Interviewer: Which two sequences do we start from?

Designer: The target is a DUF669 domain-containing protein from a candidate-phyla bacterium, and the sequence may be only one domain of it.

Target: MPIIVKVTEAEIQEPIPEGLYKATVIAVEESTGNFGDYLKFRFEIIDGEQKGVSRTLVASKKIKVSSTGKTSKLYGIIKALTKVEPVMDDDFDVESLKGKACQILVKNGPTKDGITYQNITDVMPL

The binder is a small helical protein of 66 residues.

Starting binder: QSPLETAEDLATDLFNRYYSAGNDDEDEAMDLHYEIFSQVDNHFILNDEESHEVDDTIFSAYLAAQ

Backbone model:
Amino acid sequence: MPIIVKVTEAEIQEPIPEGLYKATVIAVEESTGNFGDYLKFRFEIIDGEQKGVSRTLVASKKIKVSSTGKTSKLYGIIKALTKVEPVMDDDFDVESLKGKACQILVKNGPTKDGITYQNITDVMPL
Amino acid sequence: QSPLETAEDLATDLFNRYYSAGNDDEDEAMDLHYEIFSQVDNHFILNDEESHEVDDTIFSAYLAAQ
């Protein structure tokens, strides 16, 4: 079924109110970038007025404690979704995170040219 | 300007804004890279090709700061 329009996929998501949203992981996609492999988590809000809205969080595939003692973003995501501490040097199946429930904290981020951008700043257990 | 070009401009601006000149901590640069990538990808709906272009753009800002 041919479609003659040029498909552009760089679209802009509308902002939602800042706050905590109950969500599930609906996709975990792997890719490779310049700092190595990374994962894209897609969360879908499951209740309230923003039900059905999805938001993305990108994390390095590394599960580590940084040089300053901070845990990696992926460590925190796994901990929130599974409610257990990730085990260092152990294999972990990130596909198993699909369908897990959590809370996501959506906050306004920096402003550029009058536009305020939003982030998931935290992923927390239900 | 296209949504992708806007996303790339945002990514470069955020990297230059938050990356400390003379910082050689590769872990800190990586953390900033993915924080920016998340901010961009959360606001712009990007396909795989566009996502790789944003990743390249942030990394180019990192290399330029070396």

Interviewer: Where does the binder sit, and how do we know?

Designer: It lies across target strands that carry Lys40, Thr56, Val58 and Tyr117, and reaches loops holding Ile12, Gln13, Asn34 and Phe35. The site mixes greasy and aromatic patches with many lysines. The binder's helix 2 crosses the middle, with helices 1 and 3 on either side. The complexes are computer models, and each verdict on binding is read from those models, not from an experiment.

Interviewer: The first trial is P3R, in helix 1. Does this swap reduce how well the binder holds the target?

Designer: No, the predicted hold becomes much firmer, so Arg3 is carried forward. Pro3 rests on the target's Ala10, and Arg3 does too. Elsewhere, the binder's Phe44 loses its contact with target Tyr117. The contacts don't explain so large a gain.

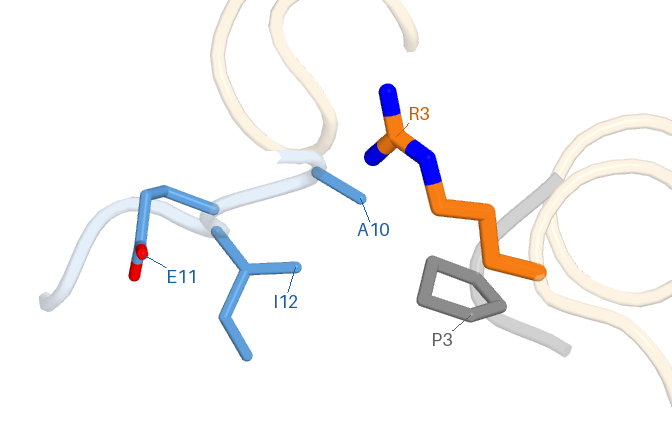
Close-up of P3R, with the old side chain in gray, the new one in orange, and the target's Ala10, Glu11 and Ile12 in blue. Here and below, any dashes link polar atoms that lie close in one sampled model; some don't hold up in repeat predictions, and the text doesn't count them.

Interviewer: How does R17E, also in helix 1, change affinity for the target?

Designer: It probably leaves it about unchanged, so Arg17 stays. Arg17 lies against the target's Pro110, while Glu17 has no lasting contact. Helix 2 shifts slightly: Glu35 gains a backbone hydrogen bond to Asn119, and Asp41 no longer packs against Lys40. The Pro110 contact at this position seems dispensable.

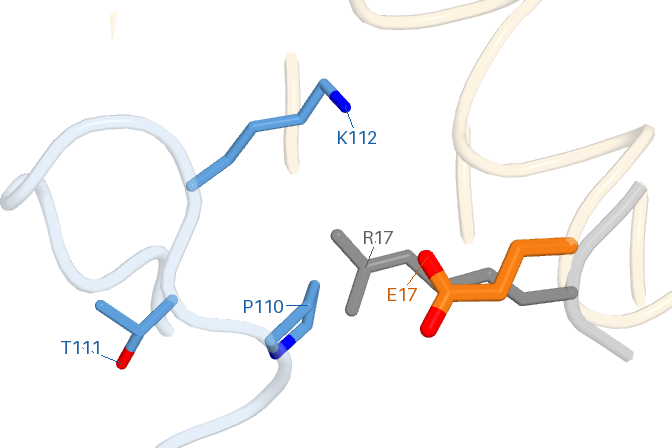
Close-up of R17E beside the target's Pro110, Thr111 and Lys112.

Interviewer: Next come H43R + F44Y, at the end of helix 2. My colleague thinks this variant binds more poorly than the best design so far. Is that true?

Designer: No, it is predicted to bind more strongly, and both swaps are carried forward. His43 touches the target's Ile12 and Tyr117 and pairs backbone to backbone with Gln13. Arg43 keeps all that, reaches Ile115, and adds a salt bridge to Glu14 and a side-chain hydrogen bond to Gln13's backbone. Tyr44 stays against Ile12, as Phe44 did. The new charge pairing may help, but the trial doesn't separate the two swaps.

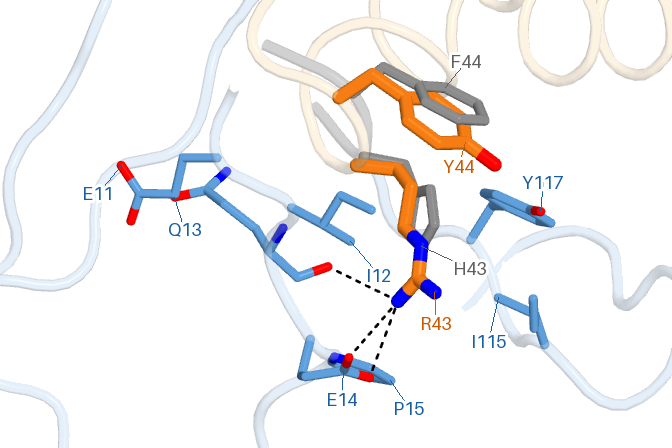
Close-up of H43R + F44Y near the target's Ile12, Gln13, Glu14, Ile115 and Tyr117.

Interviewer: Now A29D + I45V + L46V, one swap in helix 2 and two in the loop after it. Do they reduce the hold on the target?

Designer: Yes, the hold is predicted to be weaker, so none is kept. Position 29 only grazes the target's Phe35 either way. Ile45 touches Glu11 and Gln13, but Val45 keeps only Gln13. Val46 gains a backbone hydrogen bond to Lys40, where Leu46 had only a glancing contact. In helix 1, Leu14 also lets go of Pro110. The smaller Val45 may cover the loop less well, though the blame can't be divided.

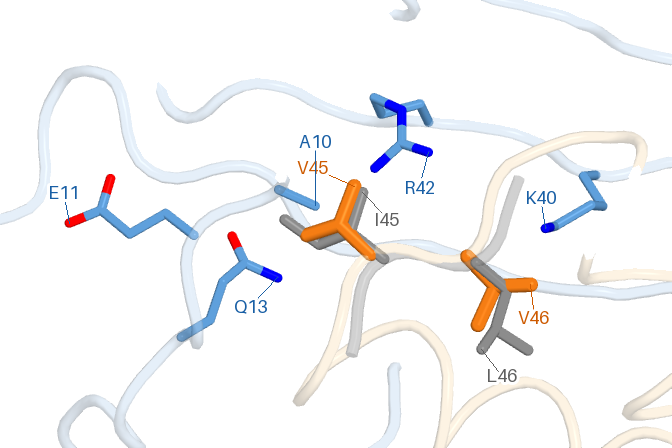
Close-up of I45V + L46V near the target's Glu11, Gln13 and Lys40.

Interviewer: How does S38Q + L46Q, in helix 2 and the following loop, change affinity?

Designer: It probably lowers it a great deal, so Ser38 and Leu46 remain. That is surprising locally. Ser38's side chain hydrogen-bonds to the backbone of target Val58. Gln38 keeps that bond, packs against Leu57 and Val58, and bonds to Lys73 and Asn119. Position 46 makes only slight contact with Lys40 in both versions. Helix 1 loses some contacts, including Asp13 against Lys112, but nothing here clearly accounts for the size of the drop.

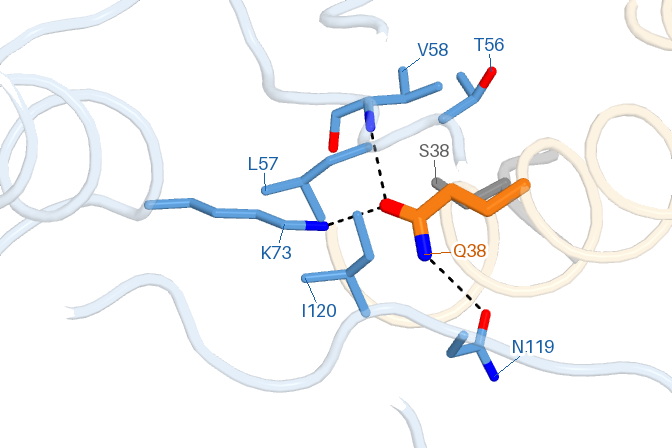
Close-up of S38Q near the target's Leu57, Val58, Lys73 and Asn119.

Interviewer: The next trial joins R43Y in helix 2 with F59S in helix 3. Is my colleague right to expect poorer binding than the best design so far?

Designer: Yes, your colleague is right by the prediction, and the drop is large. Arg43 and Phe59 stay. Tyr43 still touches Ile12, Ile115 and Tyr117, but loses the salt bridge to target Glu14 and the side-chain bond to Gln13's backbone. Ser59 keeps Asn34 and loses Phe35. Lost charge pairing and lost aromatic surface are both plausible causes, and the trial can't rank them.

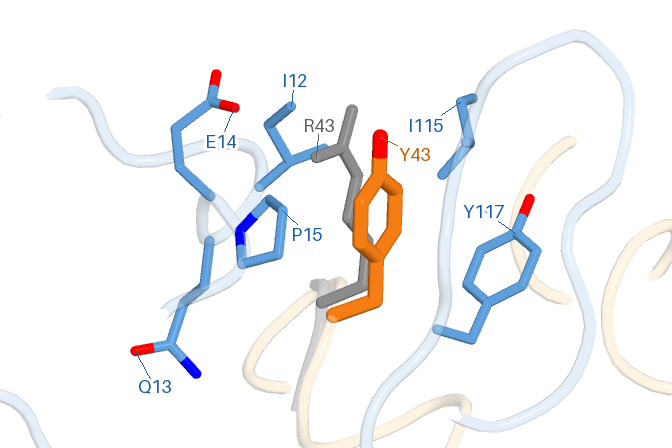
Close-up of R43Y near the target's Ile12, Gln13, Glu14, Ile115 and Tyr117.

Interviewer: Does Y34T + S51Y, in helices 2 and 3, reduce the binder's hold?

Designer: Yes, the predicted hold is much weaker, so both swaps are dropped. Tyr34 lies across the target's Phe35, Tyr38, Val58 and Ser60. Thr34 keeps Val58 and gains Ala59 and a hydrogen bond to Lys73, but loses the other three. Ser51 hydrogen-bonds to Lys40, whereas Tyr51 packs on Ser31 and Lys40 without that bond. The small Thr34 probably covers too little of the aromatic patch, though Tyr51 may share the blame.

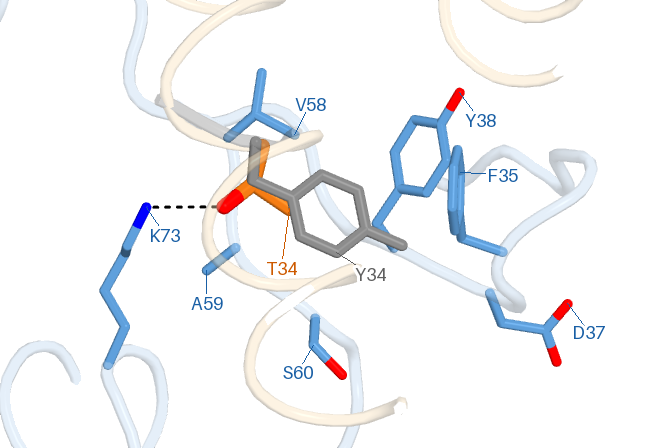
Close-up of Y34T near the target's Phe35, Tyr38, Val58, Ala59 and Lys73.

Interviewer: How does Q39M, a single swap in helix 2, change affinity?

Designer: It probably leaves it about the same, so Gln39 stays for now. Gln39 rests on the target's Pro110 and Asn119. Met39 does too, and adds Tyr117. The extra greasy contact doesn't register as a gain by itself.

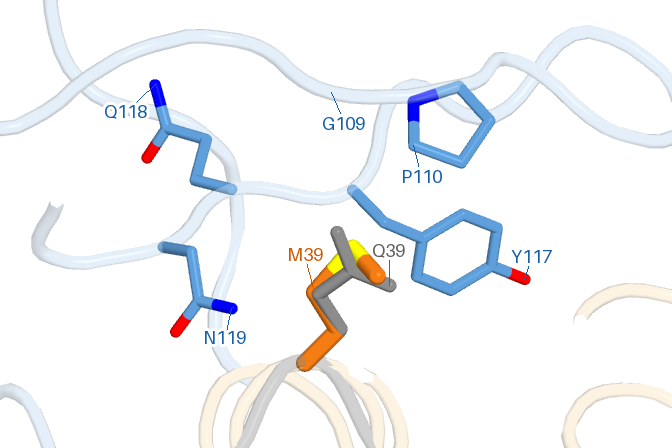
Close-up of Q39M near the target's Pro110, Tyr117 and Asn119.

Interviewer: For D48E, at helix 3, my colleague again predicts poorer binding than the best design so far. Do you agree?

Designer: No, binding is predicted to be comparable, and Asp48 stays. Asp48 sits near the target's Glu29, a pairing of like charges. Glu48 is no longer listed beside it and only brushes Ser31. Easing that mild repulsion seems to matter little alone.

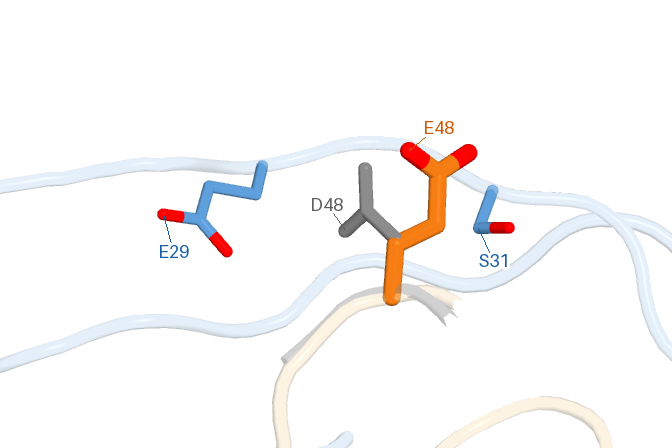
Close-up of D48E near the target's Glu29 and Ser31.

Interviewer: Back to position 39, this time with Q39N. Does it loosen the hold?

Designer: No, the predicted hold is about unaffected, and Gln39 stays. Asn39 keeps Pro110 and Asn119 and adds hydrogen bonds to Asn119, from both its backbone and its side chain. Meanwhile the binder's Tyr18 leaves Pro110. This position appears tolerant of different side chains.

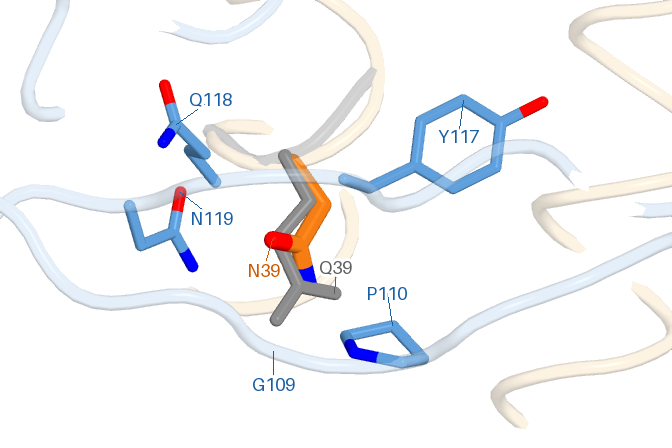
Close-up of Q39N near the target's Pro110, Tyr117 and Asn119.

Interviewer: How does Y34D + Y62W, in helices 2 and 3, change affinity?

Designer: It probably lowers it, so both tyrosines stay. Asp34 touches Val58, Ala59 and Ser60 and hydrogen-bonds to Ser60, but gives up Phe35 and Tyr38. Trp62 still lies against Phe35, as Tyr62 did. A small, charged side chain is likely a poor match for the target's aromatic surface, although Trp62's share is unknown.

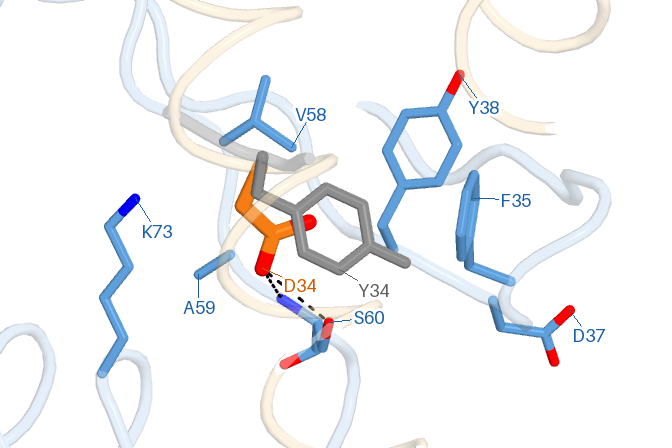
Close-up of Y34D near the target's Phe35, Tyr38, Val58, Ala59 and Ser60.

Interviewer: Now E26K + Q39M + D48E together, the first two in helix 2 and the third in helix 3. Does this variant bind more poorly than the best design so far, as my colleague thinks?

Designer: No, it is predicted to bind more strongly, and all three are carried forward. Lys26 rests on the target's Phe35, just as Glu26 did. Met39 again adds Tyr117, and Glu48 again moves out of Glu29's company. In helix 1, Thr6 now packs against and hydrogen-bonds to Tyr117, and Leu10 reaches Pro110. Since Q39M and D48E were each neutral alone, E26K or the combination may matter, but E26K was never tried by itself.

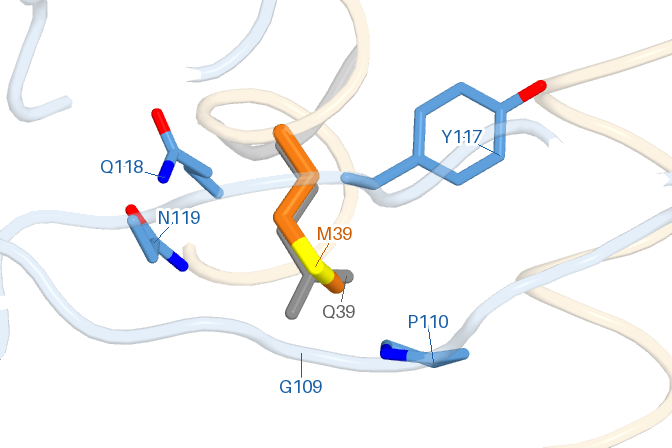
Close-up of Q39M, part of E26K + Q39M + D48E, near the target's Pro110, Tyr117 and Asn119.

Interviewer: Does T6F + D9L + H52F, two swaps in helix 1 and one in helix 3, reduce the hold?

Designer: Yes, severely by the prediction, so all three are dropped. Before the swaps, Thr6 bonds to Tyr117, Asp9 grazes Lys112, and His52 brushes Ser31, Thr32 and Tyr38. Afterward the model can't place the binder reliably, so there are no new contacts to interpret. Losing Asp9's negative charge near a lysine may hurt, but that is only one possibility.

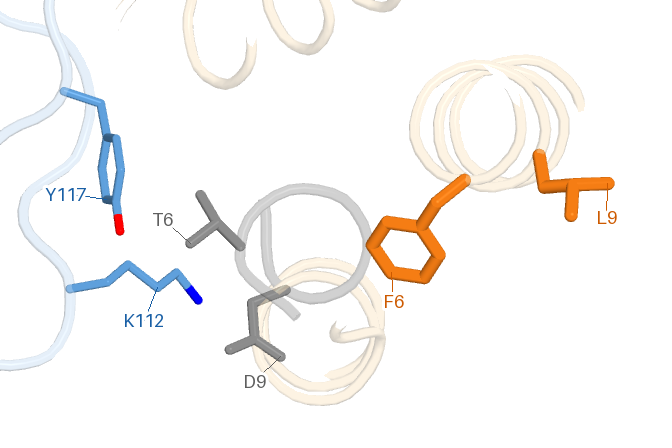
Close-up of T6F + D9L, laid onto the earlier design's pose, near the target's Lys112 and Tyr117.

Interviewer: How does D41E + Y44E + S51I, spread over helices 2 and 3, change affinity?

Designer: It probably lowers it greatly, so the original three stay. Asp41 forms salt bridges with the target's Lys40 and Arg42 and hydrogen-bonds to Thr56. Glu41 keeps only the Lys40 bridge and gains a backbone bond to Gln13. Tyr44's packing on Ile12 fades to a light touch with Glu44, and Ile51 loses Ser51's bond to Lys40. Placing a charge against greasy Ile12 is a likely weakness, but all three swaps could contribute.

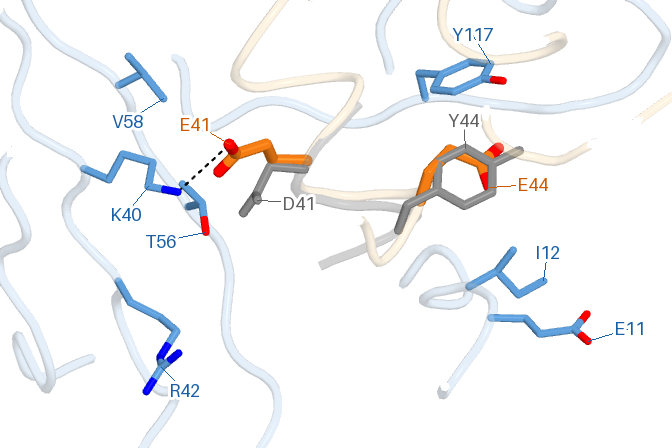
Close-up of D41E + Y44E near the target's Ile12, Lys40, Arg42 and Thr56.

Interviewer: My colleague expects Y34Q + N42D + F59L, in helices 2 and 3, to bind more poorly than the best design so far. Is that so?

Designer: Yes, your colleague is right, with a large predicted loss. None is kept. Gln34 bonds to Ser60 and Lys73 but loses Tyr38. Asp42 bonds to Thr56 but loses Asn42's side-chain bond to Gln118's backbone. Leu59 still touches Asn34 and Phe35. New polar bonds at 34 may not replace the aromatic contact, though the trial can't isolate that.

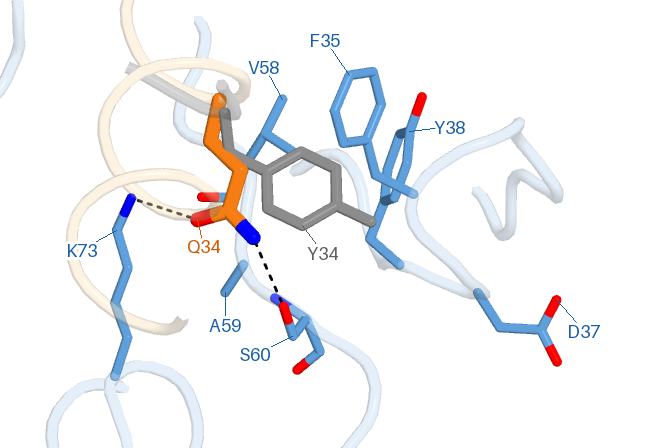
Close-up of Y34Q near the target's Tyr38, Val58, Ala59, Ser60 and Lys73.

Interviewer: Does L10F + K26A + R43E, one swap in helix 1 and two in helix 2, weaken the hold?

Designer: Yes, the hold is predicted to be far weaker, and the swaps are dropped. The whole binder shifts. Phe10 loses Leu10's contacts with Pro110, Lys112 and Tyr117, Ala26 only skims Ala10 and Ile12, and Glu43 has no lasting contact. Glu43 would put a negative charge where Arg43 paired with the target's Glu14, a plausible cause, but not an isolated one.

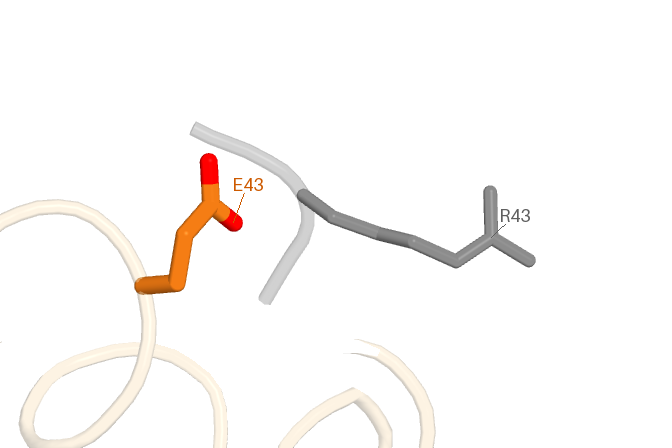
Close-up of R43E, with the old binder laid onto the new pose and no target residue close enough to be drawn.

Interviewer: How does L14I, a single swap in helix 1, change affinity?

Designer: It probably leaves it about unchanged, so Leu14 stays. Leu14 rests on the target's Pro110, and Ile14 has no firm contact. Asp13 also loses its salt bridge to Lys112. As with R17E, losing a Pro110 contact at the edge seems to cost little.

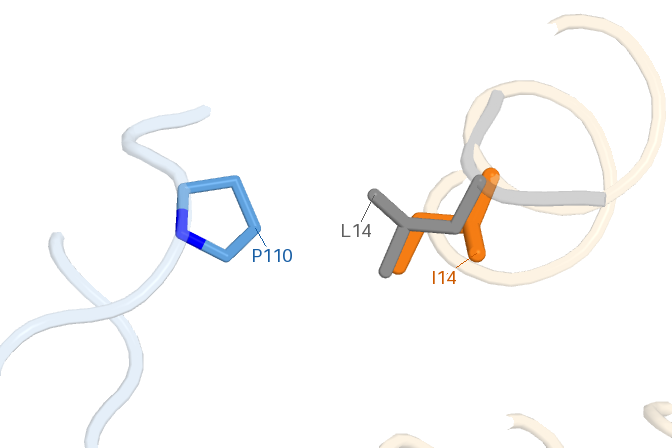
Close-up of L14I near the target's Pro110.

Interviewer: And Y34E + F37Q + L46F, two swaps in helix 2 and one in the loop? My colleague thinks it binds more poorly than the best design so far.

Designer: Your colleague is right: binding is predicted to be weaker, and nothing is carried forward. Glu34 gains a salt bridge to Lys73 and bonds to Ser60, yet loses Tyr38. Gln37 keeps Val58 but also loses Tyr38, and Phe46 loses Leu46's backbone bond to Lys40. Less aromatic contact with Tyr38 is a likely factor, shared among the swaps.

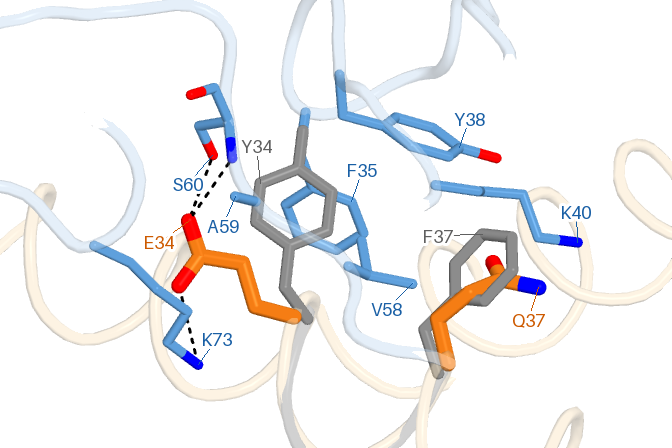
Close-up of Y34E + F37Q near the target's Tyr38, Val58, Ala59, Ser60 and Lys73.

Interviewer: Which design finishes as the best?

Designer: The one from the E26K + Q39M + D48E trial, which also carries P3R, H43R and F44Y. Its predicted binding is far stronger than the starting design's.

Final binder: QSRLETAEDLATDLFNRYYSAGNDDKDEAMDLHYEIFSMVDNRYILNEEESHEVDDTIFSAYLAAQ

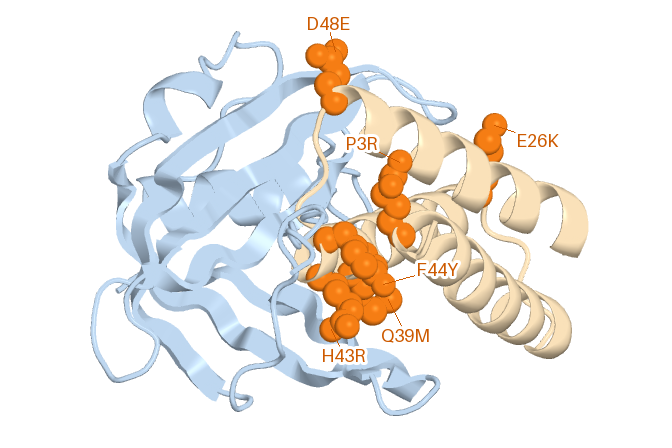
The whole final complex, with the target in pale blue, the binder in pale orange, and the side chains that differ from the start as orange spheres.

Interviewer: So what does this target want from a binder?

Designer: The predictions favor an aromatic core in helix 2. Tyr34 and Phe37 cover Tyr38 and Val58, and Thr, Asp, Gln and Glu at 34 all came with losses, always alongside other swaps. In helix 3, Phe59 and Tyr62 meet Phe35. Ser and Leu at 59 appeared only in weaker combinations.

Around that core, charge should complement the target. Asp27 and Asp41 answer Lys64, Lys40 and Arg42, while Arg43 answers Glu14. Tyr or Glu at 43 came with large losses, again in combinations. Position 44 wants an aromatic ring on Ile12, not a charge.

Polar side chains have precise jobs too: Ser38 bonds to Val58's backbone, Asn42 to the backbones of Thr56 and Gln118, Ser51 to Lys40, and Asp55 and Asp56 to Asn34. Keeping them is the safer choice, though S38Q shows that keeping a bond guarantees nothing.

Positions 14, 17 and 39 tolerate the single swaps tried. Arg3 is strongly favored, for reasons the contacts don't reveal. Above all, avoid trading aromatic cover at 34 for a few new polar bonds.